The target is a type I restriction enzyme R protein N-terminal domain-containing protein from Fibrobacter.

Target sequence: MTHDTLFDPIRKKEVPATPEEHVRQVTVRYLLDVVKVPEHLIAVEFPLSSIDVKTADRVDIMVHNFRAGAPLDKPWLLVECKAPGEYTWPVLQQQLNKYLQILTPNYVMLALGDCVRYFELDSVTHRFKKIECLPVFG

Starting nanobody, numbered sequentially rather than by an antibody scheme: QVQLQESGGGLVQPGGSLRLSCAASGSTFSRASFGWYRQPPGKQREWVATIFSDGETSYADSVKGRFAISRDNAKNTVYLQMNDLKPEDTAVYYCNALGGGPGSWGQGTQVTVSS

A model of the two together, with the target as the first chain:
């Protein structure tokens, strides 16, 4: 028996079960169940055209700081998802740098399938520093 | 953090079956998603199956219809039932908690499918 789709609880639909989609959907459930992020603050495949009309890029997962009226370019969390073996660190860094020219998140999470990395924006230096885990939301 | 220990591997003939177990200790088992992975001889570790925290499952194409992942939250254990085993299923099998802090790999359990 083949399992060709996964349920996305944010977008309320079945999505194709690619290797990267697995990482994305596991991460969504982690954010909901462990980090305790309110569902309405999670955006999956967020279009950056909402902020910069000249790009067609989408962010894998974004957690907004506030409900309506909050600055879209200052989320609480930016997540980049990759399947195991489908990235190199230099290429991943270049991709993150591109997103960070548009977004200023408090936290960054790299969900890499078989490992995870977390970073926090240092308000004094304006650089990201590695941390061991995300704080509980709220 | 979840600490994990795999067991249930062994030598089996083609067409045979094995059930692997992944015993978890530590906090938050019932809220975690888990994956089974395998490392064939001389190759990189590859994904086999996932069971999500809500019980949804997904499988790599190479094992669909032959393998079944399950969980028993009362026993803090994840299982991989492997049926119709083939020589290409030979590997060290690992489980891992997904989506949480630093992943810790167990020592794995060897599965060898050989006549």
């Amino acid at each position: 028996m083949t399992h060709d789709t996964l349920f996305d609880p944010i977008r309320k639909k079945e999505v194709p079960a690619t290797p990267e989609e697995h990482v994305r959907q596991v991460t969504v459930r982690y954010l909901l169940d462990v980090v305790k992020v309110p569902e309405h603050l999670i955006a999956v495949e967020f279009p950056l055209s909402s902020i910069d009309v000249k790009t067609a890029d989408r962010v894998d997962i974004m957690v907004h700081n506030f409900r309506a009226g909050a600055p879209l370019d200052k989320p609480w969390l930016l997540v980049e998802c990759k399947a195991p073996g489908e990235y190199t660190w230099p290429v991943l860094q270049q991709q993150l740098n591109k997103y960070l020219q548009i977004l200023t998140p408090n936290y960054v999470m790299l969900a890499l399938g078989d490992c995870v990395r977390y970073f926090e924006l240092d308000s004094v230096t304006h650089r990201f520093k590695k941390i061991e885990c995300l704080p509980v939301f709220g | 953090q979840v600490q994990l220990q795999e067991s249930g591997g062994g030598l089996v003939q083609p067409g045979g079956s094995l059930r692997l177990s992944c015993a978890a200790s530590g906090s938050t088992f019932s809220r975690a998603s888990f994956g089974w992975y395998r490392q064939p001889p001389g190759k990189q570790r590859e994904w086999v199956a996932t069971i999500f925290s809500d019980g949804e499952t997904s499988y790599a194409d190479s094992v669909k219809g032959r393998f079944a992942i399950s969980r028993d939250n009362a026993k803090n254990t994840v299982y991989l039932q492997m049926n119709d085993l083939k020589p290409e299923d030979t590997a060290v099998y690992y489980c891992n908690a997904l989506g949480g802090g630093p992943g810790s790999w167990g020592q794995g359990t060897q599965v060898t499918v050989s006549s």

All structures and outcomes described here are computed predictions, and none has been measured experimentally.

## Design 1: E56Q

What happens when E56Q removes a negative charge from the binder's CDR2?

Prediction: The substitution is beneficial in the model and becomes the baseline. The starting nanobody cannot be placed reliably on the target, whereas this version has a defined position, with Q56 hydrogen bonding to the backbone of target strand residue F7. Glutamine's amide can donate a hydrogen bond as well as accept one, which may suit that backbone better than a carboxylate.

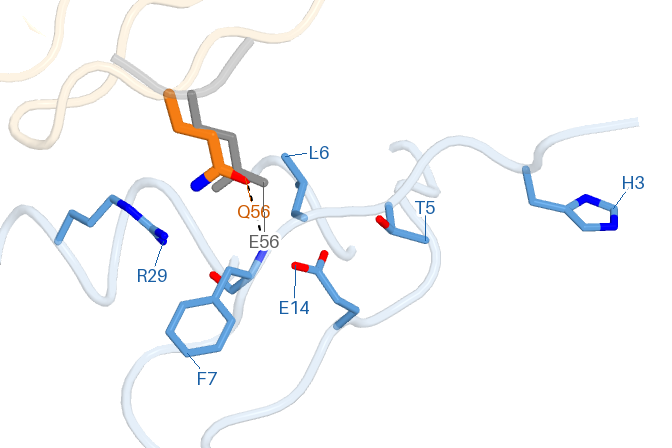
E56Q near target T5, L6 and F7, with the old side chain gray, the new one orange and target residues blue. Here and below, any dashes link polar atoms that lie close in one sampled model; the text counts only contacts that most of the models share.

## Design 2: F52A

How does the binder respond when F52A trims a CDR2 ring to a methyl group?

Prediction: The modelled interface deteriorates sharply. Binder F52 rests against target strand residue L6 and helix residues Q25, V26 and R29. With alanine, no reliable binding mode emerges, probably because so small a side chain cannot bridge strand and helix.

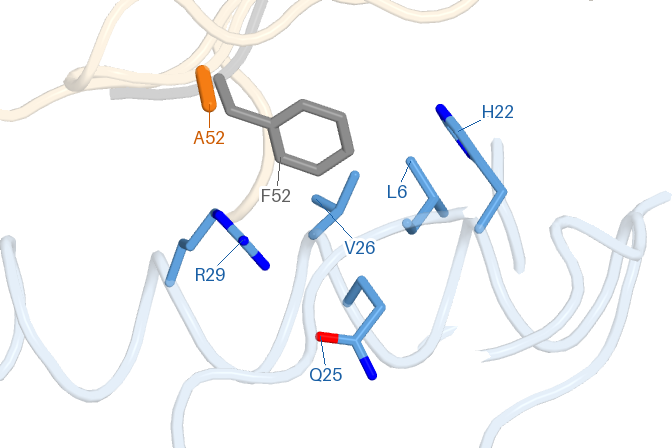
F52A overlaid on the baseline pose, beside target L6, Q25, V26 and R29.

## Design 3: T28I+A32L

What comes of making CDR1 more hydrophobic with T28I+A32L?

Prediction: The modelled interface improves, and both substitutions join E56Q in the baseline. Neither original residue has a consistent target contact, while I28 and L32 each graze target V34. Longer nonpolar side chains plausibly suit this valine, but the contacts are light and neither substitution can be credited alone.

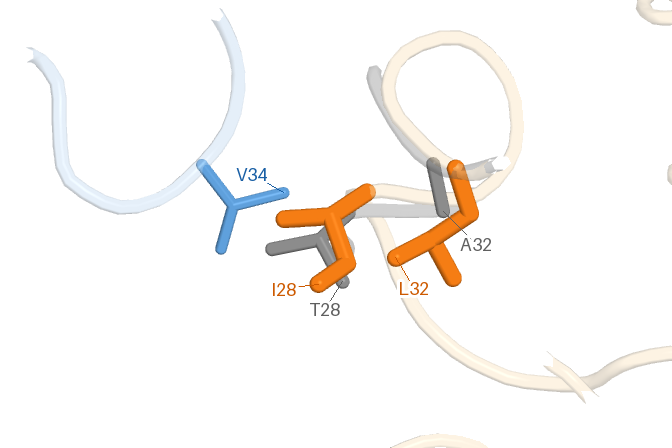
T28I+A32L beside target V34.

## Design 4: R31E

What does reversing a CDR1 charge with R31E do?

Prediction: The change is predicted to be deleterious, so R31 stays. The arginine lies against target D33 and K36, despite sharing the lysine's positive charge. Glutamate forms a salt bridge with K36 but gives up that packing. Acidic D33 may make it unwelcome, a reminder to consider all of a charge's neighbours.

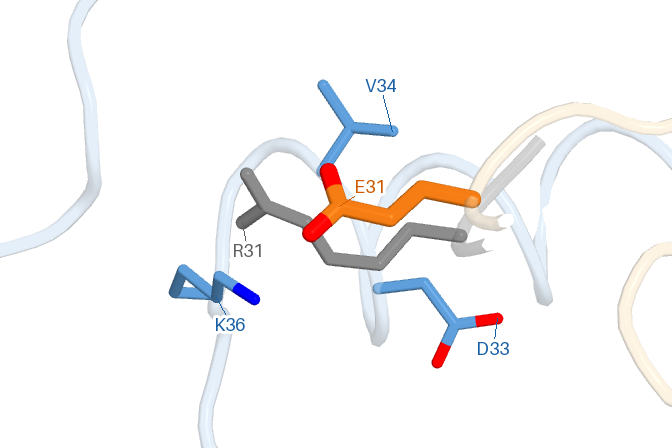
R31E with target D33, V34 and K36.

## Design 5: F52W+D54E

How does CDR2 handle two larger but chemically similar residues, F52W+D54E?

Prediction: The pair is strongly deleterious in the model and is dropped. In the baseline, F52 sits among target L6, Q25, V26 and R29, while binder D54 leans on R29 and forms a salt bridge with it. The variant has no dependable placement. Either the larger ring or the longer acid could upset the fit around that shared arginine.

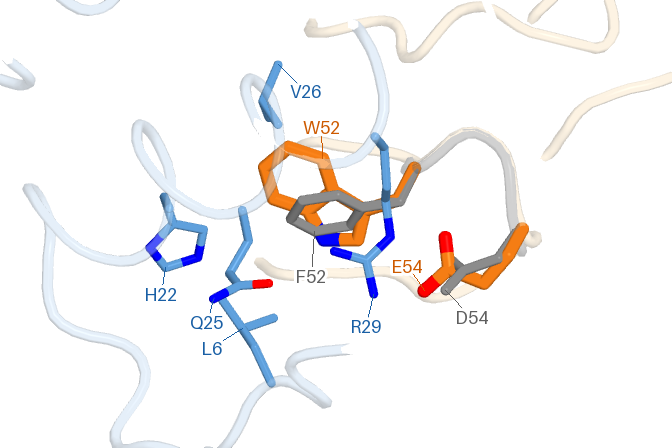
F52W+D54E superimposed on the baseline pose, with target L6, Q25, V26 and R29.

## Design 6: D54W+P102N

What follows from D54W+P102N, which alters both CDR2 and CDR3?

Prediction: The modelled interface deteriorates greatly, and the baseline stands. The binding orientation becomes uncertain. Tryptophan cannot reproduce the salt bridge from binder D54 to target R29, a plausible cause. Binder P102 only brushes target E132, but replacing a proline may also loosen CDR3.

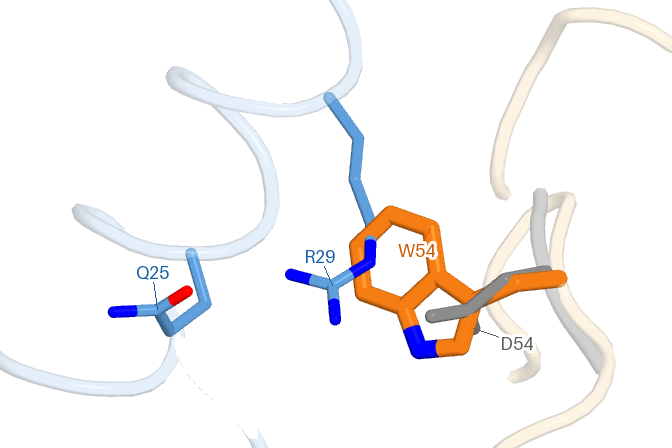
D54W laid onto the baseline pose, near target Q25 and R29.

## Design 7: G100F

What if G100F puts an aromatic ring in place of a CDR3 glycine?

Prediction: The modelled interface improves greatly, and G100F enters the baseline. Binder G100 offers a backbone hydrogen bond to target Y118. F100 instead nestles against target helix residues V26, T27 and Y30 and strand residues M109 and V116. Binder L32 also gains packing against target Y30. The ring appears to fill a largely hydrophobic patch that glycine, having no side chain, leaves uncovered.

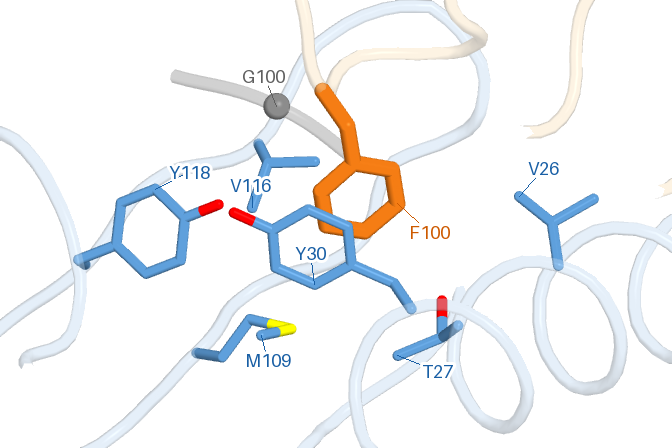
G100F among target V26, T27, Y30, M109, V116 and Y118.

## Design 8: F52M

How does a flexible hydrophobic chain compare with the CDR2 ring in F52M?

Prediction: The substitution is predicted to be deleterious, and F52 is retained. Methionine reaches the same target residues, L6, Q25, V26 and R29, so the contacts alone do not explain the decline. A flat, rigid ring may simply fit this surface more closely.

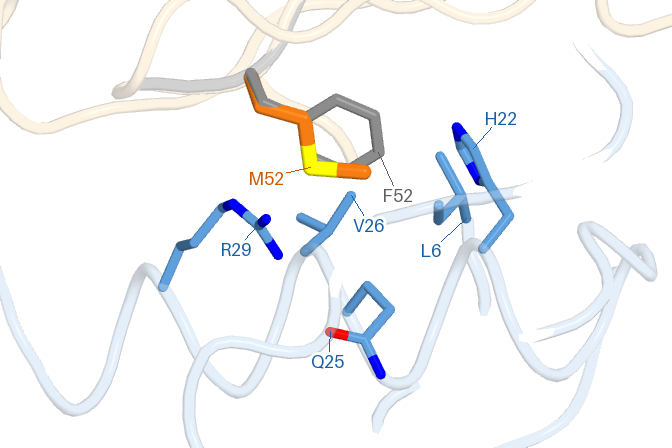
F52M beside target L6, Q25, V26 and R29.

## Design 9: R31K+F52P

What is the effect of R31K+F52P, spanning CDR1 and CDR2?

Prediction: This design is strongly deleterious in the model and is set aside. No trustworthy arrangement replaces the one in which R31 meets target D33 and F52 spans target L6 and the helix. Lysine preserves the positive charge, whereas proline removes the aromatic ring and constrains the backbone. F52P is therefore the likelier cause, though it is not tested alone.

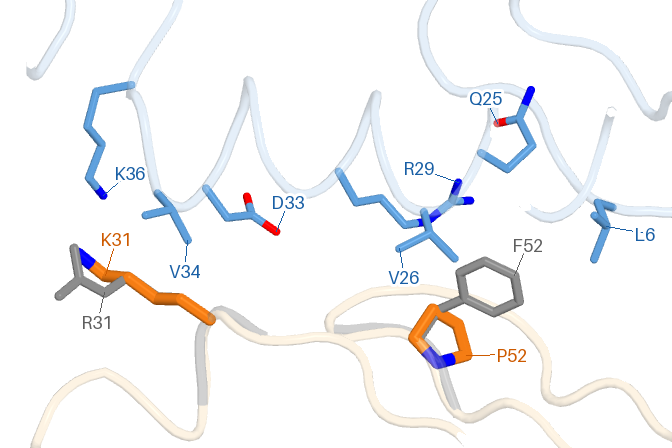
R31K+F52P overlaid on the baseline pose, with target L6, V26, R29, D33 and K36.

## Design 10: G99N

What does a small amide bring to CDR3 in G99N?

Prediction: The modelled interface deteriorates sharply, so G99 stays. The glycine skims target loop residues G113, D114 and C115, along with V116. Asparagine makes a hydrogen bond to target T27, but binder F100 loses its packing against target V26 and T27, and binder L32 loses target Y30. The new bond seems to come at the cost of displacing useful neighbours.

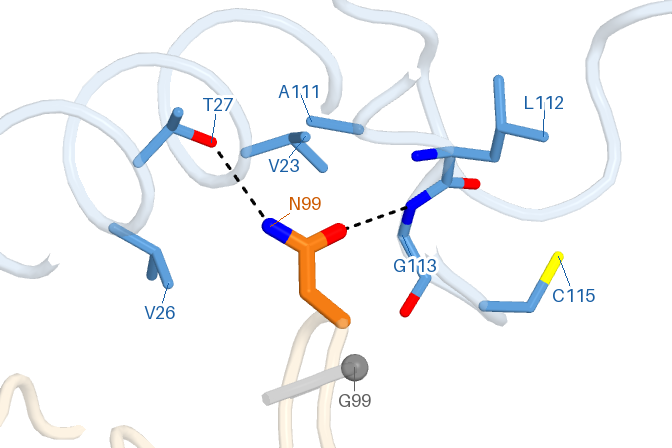
G99N near target V26, T27, G113 and C115.

## Design 11: I28K+G99M

How do two long side chains fare in I28K+G99M?

Prediction: The combination is predicted to be deleterious and is not kept. In CDR1, K28 contacts target V34 more fully than isoleucine does. In CDR3, M99 reaches target V23, V26, A111, G113 and C115, and elsewhere binder Q56 gains packing with target F7. However, binder F100 loses target T27. A disturbed ring may outweigh the added contacts, although the two substitutions' effects cannot be separated.

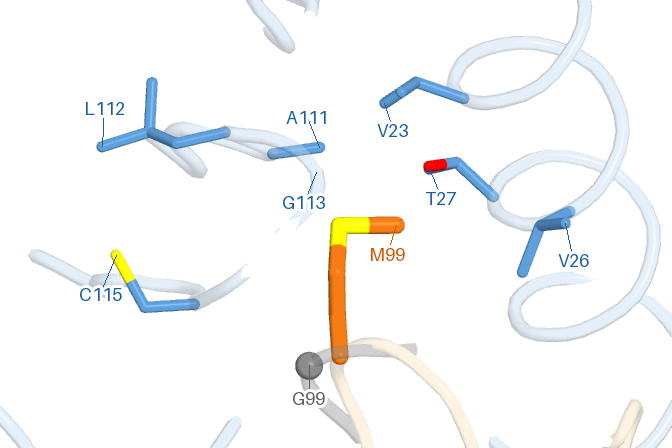
G99M among target V23, V26, A111, G113 and C115.

## Design 12: G99L

What about a branched hydrophobic residue at that CDR3 position, G99L?

Prediction: Leucine is predicted to be strongly deleterious, leaving the baseline unchanged. Where glycine lightly meets the target loop, L99 presses against target V26, T27, M109, A111 and V116. Much of that is the surface binder F100 uses. F100 loses V26 and T27, and binder L32 loses target Y30, suggesting that leucine competes with the ring for space.

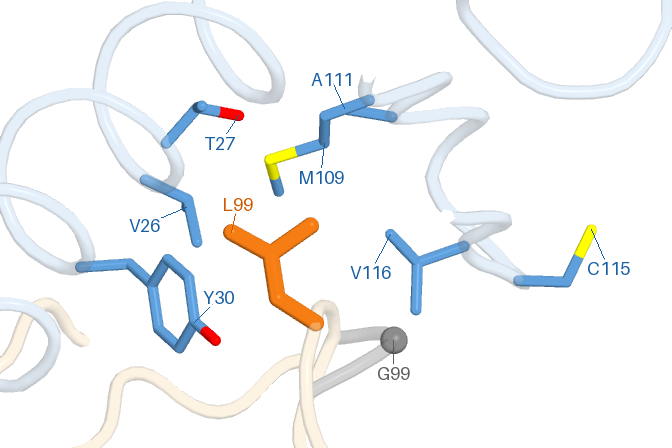
G99L with target V26, T27, M109, A111 and V116.

## Design 13: F100M

What changes when F100M swaps the CDR3 ring for methionine?

Prediction: The modelled interface deteriorates greatly, and F100 remains. Its broad packing gives way to glancing contacts with target Y30, V116 and Y118, and binder L32 no longer rests on Y30. Binder R31 gains packing with target K36 and binder G99 a backbone hydrogen bond to Y118, but these do not compensate. The patch seems to need the ring's shape as well as its hydrophobicity.

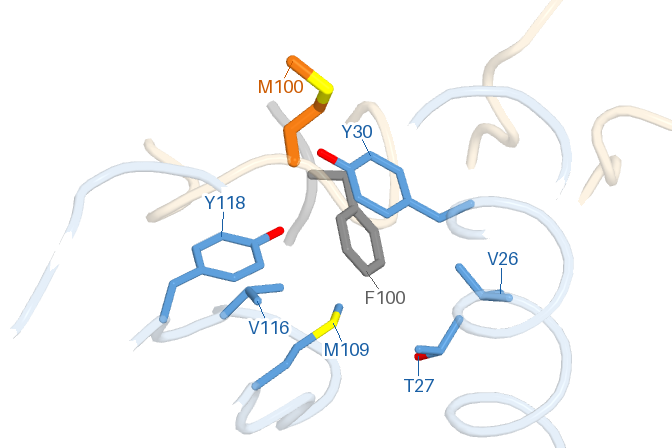
F100M beside target V26, T27, Y30, M109, V116 and Y118.

## Design 14: G99D

How does CDR3 respond to a negative charge from G99D?

Prediction: The substitution is strongly deleterious in the model and is discarded. Glycine's light contacts with the target loop are replaced by a backbone hydrogen bond to target Y30. Binder F100 gains a backbone hydrogen bond to target Y118 and binder R31 packs against target K36, but binder L32 loses Y30. The interface may be shifting to accommodate the side chain, and a charge near this nonpolar patch could add a penalty.

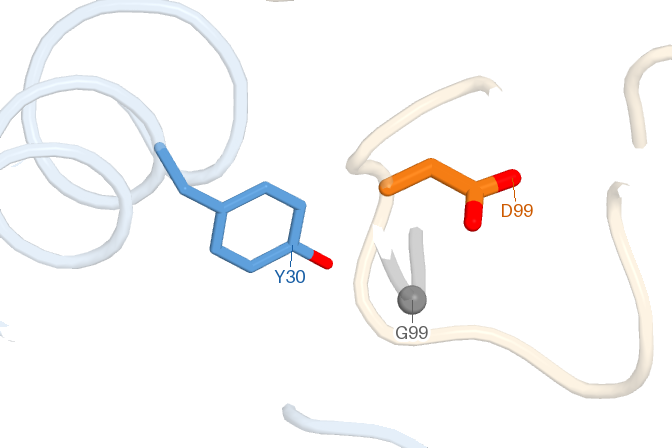
G99D beside target Y30, with the earlier binder laid onto the new pose.

## Design 15: R31Y+F52I

What results when R31Y+F52I adds a ring to CDR1 and removes one from CDR2?

Prediction: The modelled interface deteriorates severely, and neither change is kept. In the baseline, R31 contacts target D33 and F52 contacts target L6, Q25, V26 and R29. The variant cannot be positioned with confidence. This fits the other losses on replacing F52, though tyrosine may contribute too.

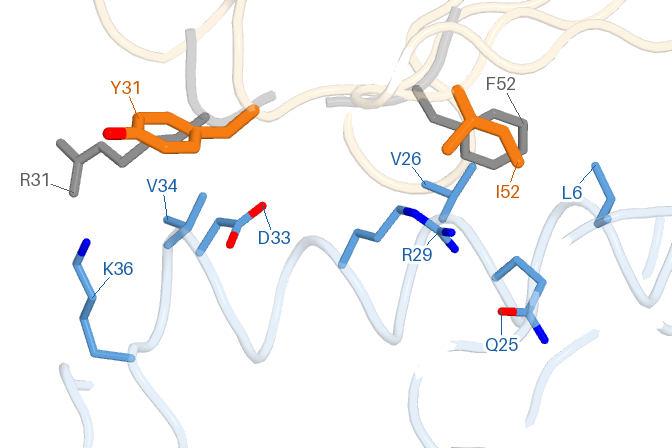
R31Y+F52I with target L6, Q25, V26, R29, D33 and K36.

## Design 16: D54N+G99Q

Where do two amides, D54N+G99Q, take the design?

Prediction: Together they are predicted to be strongly deleterious, so the baseline holds. In CDR2, N54 still lies against target R29 but lacks the salt bridge, while binder S53 gains a hydrogen bond to that arginine. In CDR3, Q99 trades glycine's light contacts for packing with target V26 and Y30 and a backbone hydrogen bond to Y118. Binder F100 loses target T27 and M109, and binder L32 loses Y30. Both the missing charge and the disrupted packing could matter.

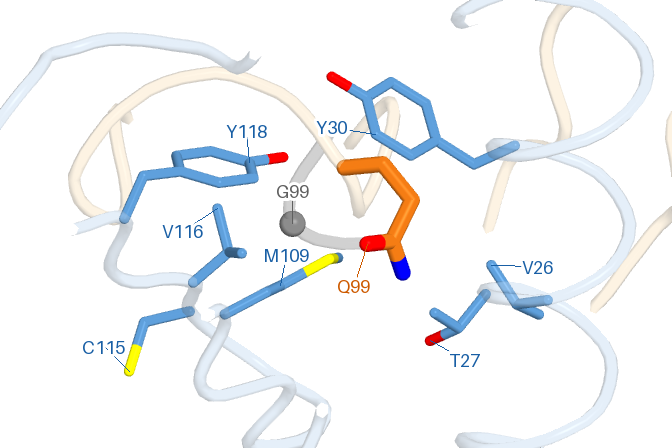
G99Q near target V26, T27, Y30, M109 and Y118.

## Design 17: Q56R

What does a positive charge in CDR2 do in Q56R?

Prediction: The substitution is predicted to be roughly neutral, and the baseline keeps Q56. Glutamine packs against target L6 and hydrogen bonds to the F7 backbone. Arginine instead lies against F7, with its charge close to the similarly charged target R29. The new packing may approximately offset the lost contacts and the repulsion.

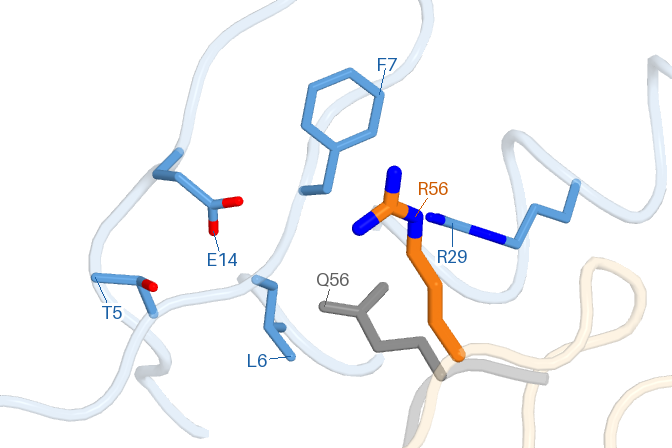
Q56R beside target L6, F7 and R29.

## The final design and what the target favors

The best design overall is Design 7, carrying T28I+A32L+E56Q+G100F, and its modelled interface improves greatly on the start.

Final sequence: QVQLQESGGGLVQPGGSLRLSCAASGSIFSRLSFGWYRQPPGKQREWVATIFSDGQTSYADSVKGRFAISRDNAKNTVYLQMNDLKPEDTAVYYCNALGFGPGSWGQGTQVTVSS

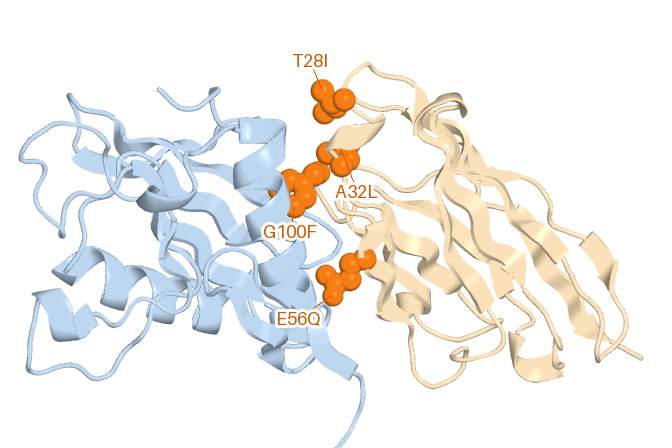
The whole final complex, with the target pale blue, the binder pale orange and the side chains of T28I+A32L+E56Q+G100F as orange spheres.

The predictions favor two phenylalanine anchors on the binder. F52 covers target L6, Q25, V26 and R29, while F100 covers target V26, T27, Y30, M109 and V116. Methionine falls short at both sites. Hydrophobic I28 and L32 are favored as a pair in CDR1, with L32 meeting target Y30 once F100 is present.

Around these anchors, the favored binder has D54 pairing with target R29, R31 against target D33, and Q56 bonding to the target's F7 backbone. Arginine does about as well at binder position 56, while glutamate is disfavored at both 31 and 56. Other modelled contacts remain untested, including binder S33 and L98 with target V26, binder W47 and S58 with target H22, and a salt bridge from binder K64 to target D4.

Above all, the predictions argue against replacing or crowding the anchors. Binder position 99 is best left as glycine: every design with a side chain there makes new contacts, yet loses packing at F100, L32 or both and fares worse.